A nanobody against a Deinococcus alkaline shock protein-related protein

The target is an alkaline shock protein-related protein from Deinococcus, or possibly one domain of it.

Target sequence: MATPEVDISKSVLLDIAATTLEGIEGTEIAAAPLKMGEVIRNQPGSRRPRALRVTREGQDVTVDLGLNVDYGRNLLAVSQQAQRAVRENIELMTGLKVRAVNVAVQGVCLPRGQAS

Starting nanobody, numbered sequentially along the chain: EVQLVESGGGVVQPGGSLRLSCAASGFTGRFLTEEWVRQAPGKGPEWVSSILLLNGRTLYADSVKGRFTISRDNSKNTLYLQMNSLRPEDTALYYCARGYGPRGSASGFRTDYSSQGTLVTVSS

This is the structural model for those sequences.
Amino acid sequence: MATPEVDISKSVLLDIAATTLEGIEGTEIAAAPLKMGEVIRNQPGSRRPRALRVTREGQDVTVDLGLNVDYGRNLLAVSQQAQRAVRENIELMTGLKVRAVNVAVQGVCLPRGQAS
Amino acid sequence: EVQLVESGGGVVQPGGSLRLSCAASGFTGRFLTEEWVRQAPGKGPEWVSSILLLNGRTLYADSVKGRFTISRDNSKNTLYLQMNSLRPEDTALYYCARGYGPRGSASGFRTDYSSQGTLVTVSS
């Protein structure tokens, strides 16, 4: 007997990626950079979108991700860990193929005591 | 805050069986995996098995494949490890854990372990 088709939404893929990154210490998802010509609606209480985007073509997934990394971390190692973790979790949990996980380090976070 | 309490350890002869349980209680945060990790005397932690919470897929270390079965009862919020055909090298303190990817501690993920562990001793 044929089963109904199940489609994995972009919101589920975004949740998997974001939750995966919470498990990597010393990182946070950065705010999305503004595109040229984009109208900014900065109002009190508004939140800029996260630098996390999922593009899906059929069974193929591409993830674009910007990170802020804590001071003193190895930026390449952390970025590669994020790439492997997000790819593995999406593929294992959804069965979709991850074509790429593109990571940009957008900032470095200073320790709280140093910021004062 | 999640409290993980494991039980079911004991002394068993080679070839025997045990079933470990890990009950979760209290406030639950976000996580993607539940796992069993063991630590033999004088050695570092060794990942044993994971279950992926989104789809129920299971993963096993090569050393336990075919002998151990991880499972979960969602209604009881309890993780199990059925251990069959036990060998002396399975002797270890067994912990359950919650994490953010398979082999969480071995892959460098932040991992929330149970506090006590349950001792499994396999000896003739």

Every structure and effect reported here rests on computational prediction rather than measurement.

The first candidate carries T33W in the binder's CDR1, where Thr33 has no steady contact with the target. In prediction, this variant looks like a far worse binder than the starting design, which remains the reference, meaning the best design so far. No reliable complex emerges, perhaps because the bulky indole has too little room in these surroundings.

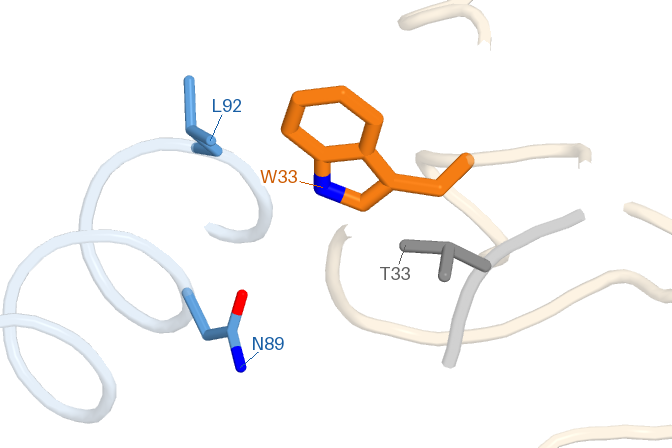
T33W beside target Asn89 and Leu92, with the old side chain gray, the new one orange and target residues blue. Dashes in these pictures mark polar contacts in a single prediction; only those that persist from model to model count as bonds in the text.

The next change, Y100L, lies in the binder's long third loop. Tyr100 rests against target Thr19, Glu22 and Gly23, and its backbone hydrogen-bonds to target Asn89. After Y100L, the predicted affinity is far lower. The variant cannot be placed with confidence. A flat ring can cover the helix surface left open by a glycine, and branched leucine probably does so poorly.

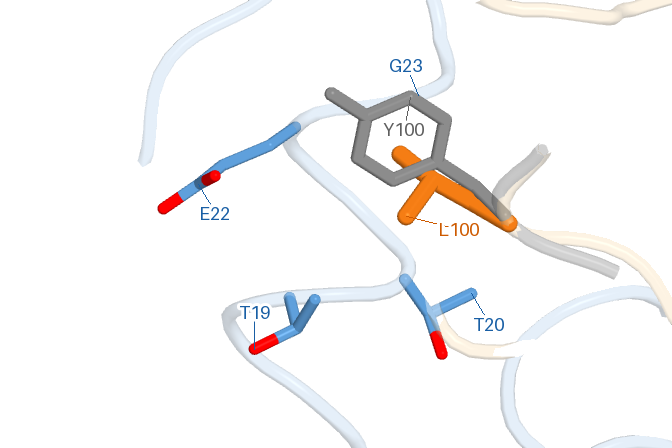
Y100L overlaid on the reference complex, near target Thr19, Thr20, Glu22 and Gly23.

R30Y replaces a CDR1 arginine that forms a salt bridge with target Glu22. With the reference as the baseline, the change lowers the computed affinity and is dropped. The binding geometry becomes uncertain, and loss of the charge pair is a plausible cause.

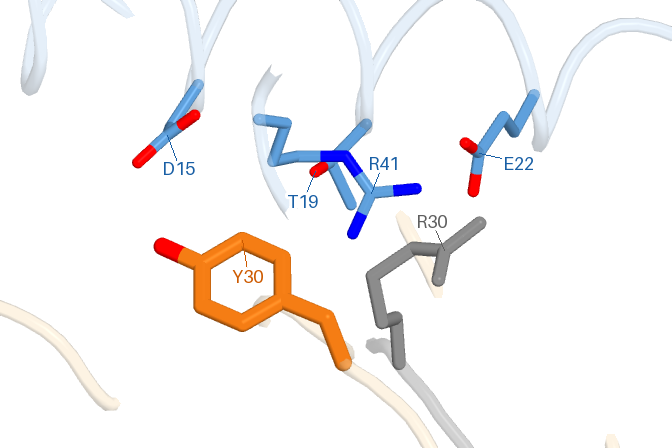
R30Y with target Asp15, Thr19, Glu22 and Arg41.

The next candidate combines L54F, P102A and F109L. In CDR2, Leu54 touches target Ile16 and Met93. In the long loop, Pro102 meets target Glu88 and Leu92, while Phe109 covers target Thr20, Gly23, Ile24 and Ala85. The modelled interaction benefits, and this candidate becomes the reference.

Phe54 keeps its predecessor's partners and also reaches target Val12. Ala102 touches target Glu88 and forms a backbone hydrogen bond to Asn89, and Leu109 exchanges target Thr20 for Gln81. Wider nonpolar coverage may help, as may freeing the backbone from proline's ring, but no single change can be credited.

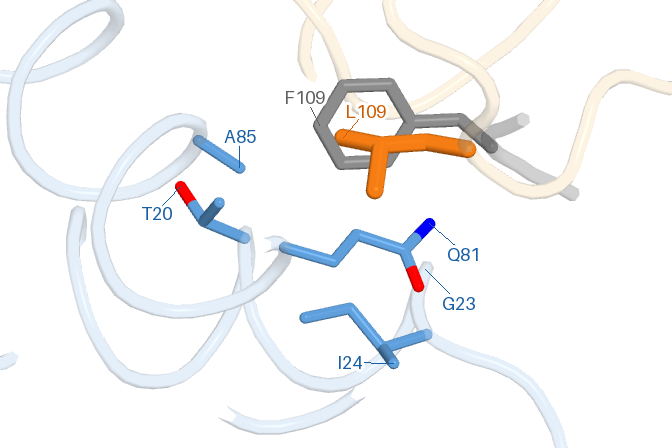
F109L among target Thr20, Gly23, Ile24, Gln81 and Ala85.

L32Y alters a CDR1 leucine lying against target Thr19, Thr20 and Met93. There is reason to expect that it makes binding stronger, and it is carried into the reference. Tyr32 stays on target Thr19 and hydrogen-bonds to Glu22. Its neighbor Phe31 now meets target Val12, Asp15 and Ile16, although binder Tyr100 loses target Thr19 and binder Arg110 loses target Glu25. The gain may come from both the new polar bond and a resettling of CDR1 along the helix.

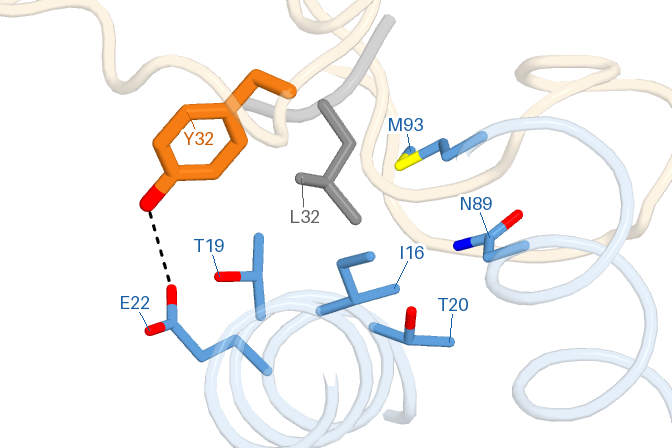
L32Y with nearby target residues, including Thr19, Thr20, Glu22 and Met93.

T33W is then paired with R110K. Binder Thr33 still lacks a steady partner, while Arg110, in the long loop, lies against target Gly23 and shares a backbone-to-backbone hydrogen bond with it. Against the target, this variant is predicted to perform far worse than the reference. It has no dependable bound arrangement. Tryptophan is the likelier cause, given its earlier effect alone.

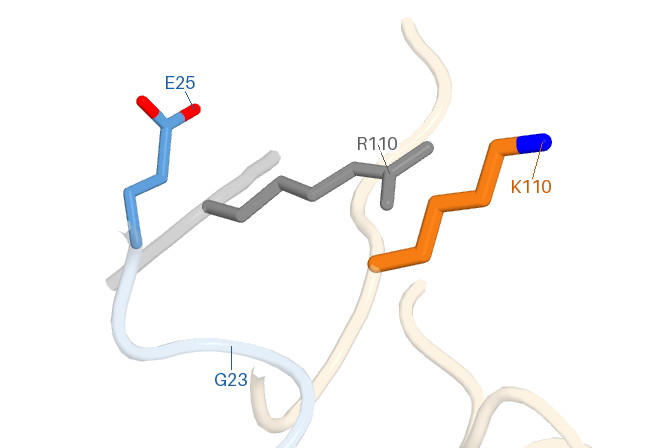
R110K overlaid on the reference complex, beside target Gly23 and Glu25.

G101L adds a side chain in the long loop, where Gly101 only grazes target Asn89. The modelled variant looks like a far worse binder than the reference. Leu101 reaches target Thr20, binder Arg30 pairs with target Asp15, and binder Tyr100 regains target Thr19, while binder Leu109 loses target Ala85. These contacts do not explain so large a decline. The loop may need glycine's small size or backbone freedom here.

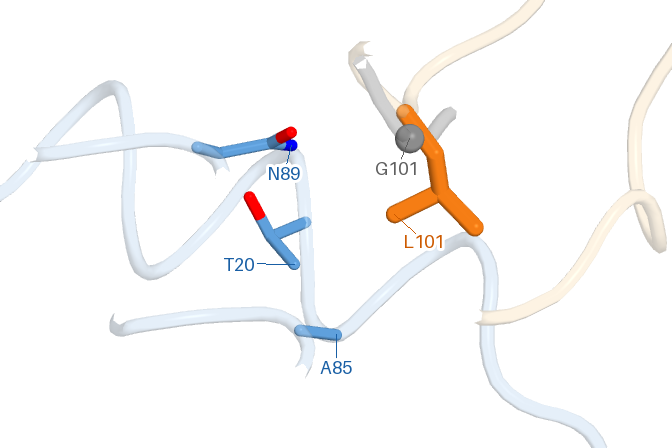
G101L near target Thr20, Ala85 and Asn89.

Another candidate joins Y32K, L109S and R110Y. Binder Tyr32 engages target Thr19 and Glu22, Leu109 sits against target Gly23, Ile24, Gln81 and Ala85, and Arg110 holds target Gly23. After these changes, the computed affinity is far lower, and none is kept. No trustworthy complex is obtained. Serine would plausibly leave a largely nonpolar patch uncovered, though the other changes may contribute.

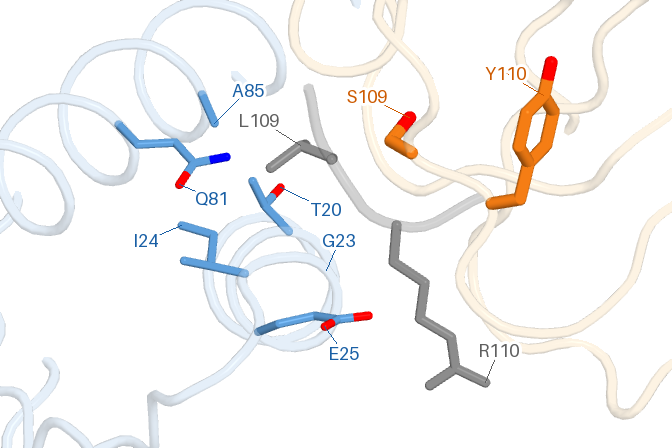
R110Y and L109S overlaid on the reference complex, near target Gly23, Ile24, Glu25, Gln81 and Ala85.

Y32L, Y100H and A102P restore two starting residues and exchange one ring for another. Binder Tyr32 contacts target Thr19 and Glu22, Tyr100 covers target Glu22 and Gly23, and Ala102 now touches target Leu92. The latter two also make backbone hydrogen bonds to target Asn89. Relative to the reference, the combination lowers predicted affinity and is set aside.

His100 preserves the tyrosine's contacts and adds target Thr19, and binder Arg30 gains polar links to target Asp15, Thr19 and Glu22. However, Leu32 and Pro102 lack their predecessors' hydrogen bonds, and binder Phe31 leaves the helix. These losses appear to outweigh the gains.

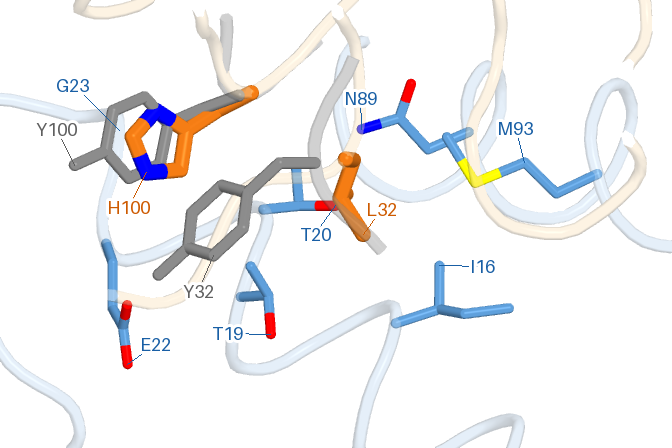
Y100H and Y32L with target residues including Thr19, Glu22, Gly23, Asn89 and Met93.

R110K is next tried alone, at the arginine whose backbone bonds to target Gly23. The predicted interaction is essentially unaffected, and the reference keeps arginine. Lys110 makes the same contacts, as is reasonable for a bond that uses the main chain. This also points to tryptophan as the problem in the earlier pairing.

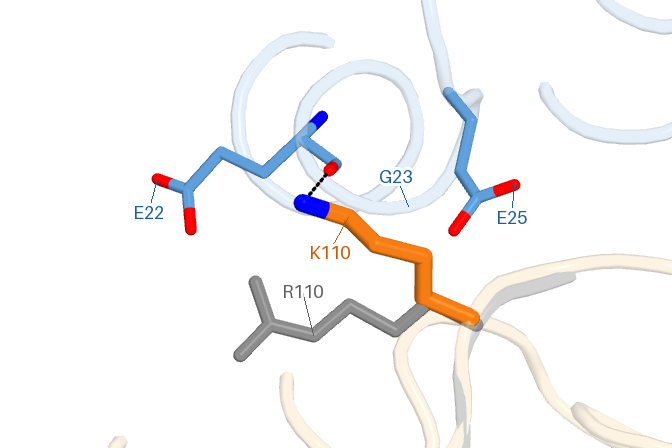
R110K beside target Glu22, Gly23 and Glu25.

The following candidate carries R57Y, G108R and L109H. Arg57 in CDR2 leans on target Leu92, the backbone of binder Gly108 hydrogen-bonds to target Gln81, and Leu109 covers the patch around target Ile24 and Ala85. In the calculation, this variant performs far worse than the reference. Its placement is unresolved. Crowding at position 108 or added polarity at 109 could be responsible, but neither can be separated from R57Y.

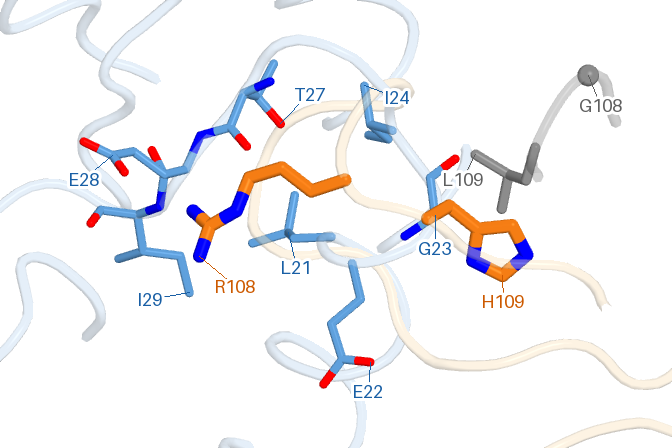
L109H and G108R overlaid on the reference complex, with target residues including Leu21, Gly23, Ile24 and Glu28.

T33W returns alone on the current reference, where Thr33 again has no lasting target contact. Binding is expected to be far weaker, so threonine stays. Once more no reliable complex forms, suggesting that the changes accepted so far have made no room for an indole.

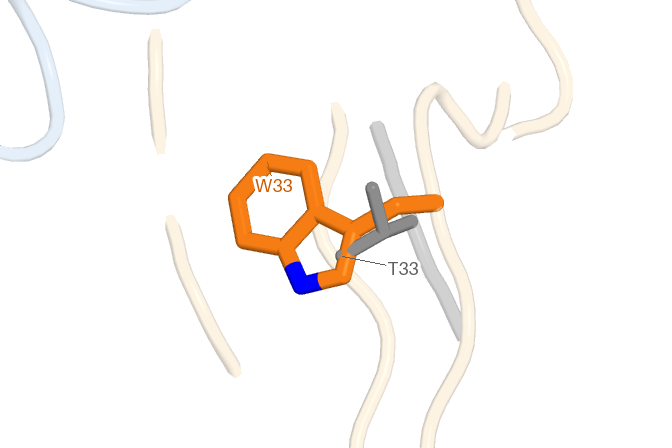
T33W overlaid on the reference complex, with no target residue near enough to be drawn.

R110K now comes with its neighbor T111S. Binder Arg110 holds target Gly23, whereas Thr111 has no consistent partner on the target. This variant looks like a better binder in prediction and becomes the reference. Lys110 keeps the backbone bond and also touches target Glu25, while Ser111 makes no steady contact. Since R110K alone is neutral, T111S seems to matter, by itself or together with lysine, perhaps by adjusting the loop's shape.

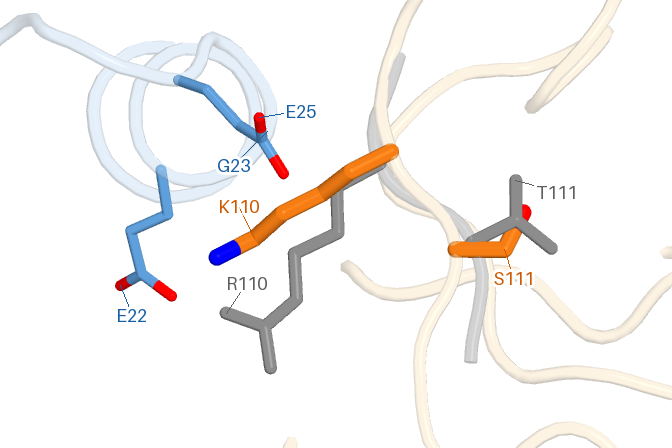
R110K and T111S near target Glu22, Gly23 and Glu25.

The next candidate combines T33W with the CDR2 changes L52A and F54L. In the reference, Thr33 just brushes target Met93, Leu52 lies on target Leu92 and Met93, and Phe54 now touches only target Met93. After these changes, the predicted affinity is higher, and all three enter the reference.

Trp33 hydrogen-bonds to target Asn89 and covers Leu92 and Met93. Ala52 scarcely reaches target Met93, and Leu54 meets target Ile16. Binder Tyr100 regains target Thr19, while binder Phe31, Tyr32 and Arg57 lose their respective links to target Val12, Glu22 and Leu92. Shrinking residue 52 probably lets tryptophan take over the leucine's patch and add a polar bond. Every earlier Trp33 candidate retains Leu52, and the first also has Leu54, which supports this reading without isolating L52A.

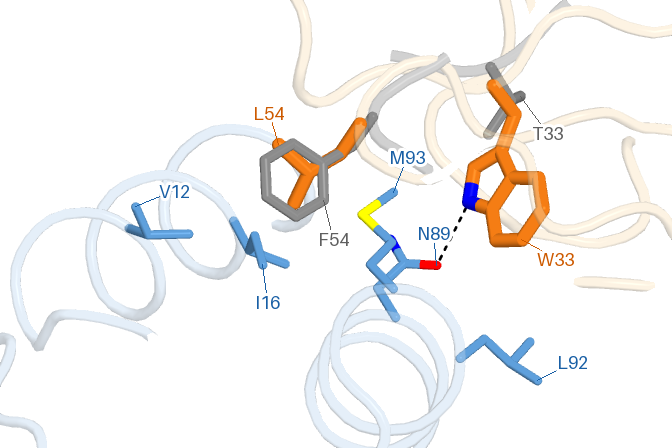
F54L and T33W with target Val12, Ile16, Asn89, Leu92 and Met93.

W33Y and L54I follow, altering the tryptophan on target Asn89, Leu92 and Met93 and the leucine on target Ile16. Taking the reference as the baseline, the pair sharply lowers modelled affinity. Tyr33 still bonds to target Asn89 and touches Met93 but misses Leu92, and Ile54 shifts from target Ile16 to Met93. Binder Arg57 and Leu59 reach target Leu92, and binder Phe31 reaches target Met93, apparently without making up for the lost fit.

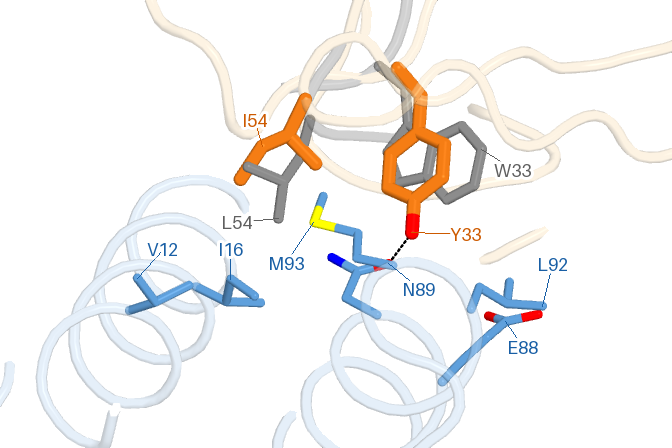
W33Y and L54I with target residues including Ile16, Asn89, Leu92 and Met93.

F31H, Y32Q and W33Y change consecutive CDR1 residues. Phe31 spans target Asp15, Ile16 and Thr19, Tyr32 touches target Thr19, and Trp33 engages target Asn89, Leu92 and Met93. The computed interaction suffers greatly, and the reference stands. His31 has no steady contact, Gln32 meets target Thr19 and Met93 and hydrogen-bonds to Thr20, and Tyr33 again misses target Leu92. Binder Leu54 and Leu59 pick up target Met93 and Leu92, respectively. Smaller, more polar side chains probably bury this surface less well.

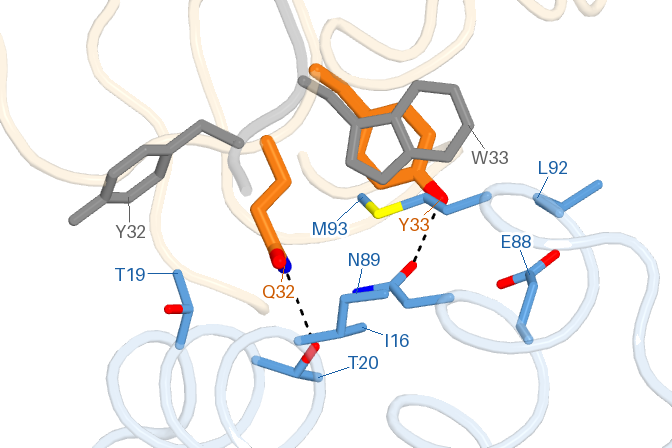
W33Y and Y32Q with target residues including Thr19, Thr20, Asn89, Leu92 and Met93.

The best design overall is the reference established by T33W, L52A and F54L, and it is predicted to bind far better than the start, with a confidently modelled interface. It carries L32Y, T33W, L52A, P102A, F109L, R110K and T111S, with position 54 back at leucine.

Final sequence: EVQLVESGGGVVQPGGSLRLSCAASGFTGRFYWEEWVRQAPGKGPEWVSSIALLNGRTLYADSVKGRFTISRDNSKNTLYLQMNSLRPEDTALYYCARGYGARGSASGLKSDYSSQGTLVTVSS

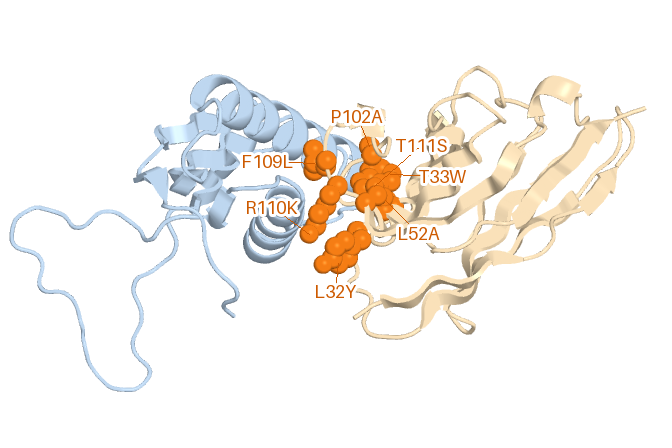
The whole final complex, with the target pale blue, the binder pale orange and side chains that differ from the start as orange spheres.

For this target, the predictions favor broad nonpolar coverage of its helices, secured by hydrogen bonds. In CDR1, that means aromatic residues: Phe31 and Tyr32 around target Ile16 and Thr19, and Trp33 on target Asn89, Leu92 and Met93, accompanied by a small residue at binder position 52. In CDR2, Leu54 meets target Ile16, and Asn55 bonds to the target backbone at Leu92 and Met93.

In the long loop, the favored design has a ring at 100 over target Gly23, glycine at 101 and 108, alanine at 102, and a hydrophobic residue at 109 against target Ile24 and Ala85. Binder Arg103 pairs with target Glu88, and either lysine or arginine at 110 supports the backbone bond to target Gly23, with lysine plus Ser111 preferred. The predictions disfavor Trp33 alongside Leu52, leucine at 100 or 101, and tyrosine at 30. On the less direct evidence of combined changes, they also disfavor polar residues at 31 or 109 and tyrosine in place of Trp33.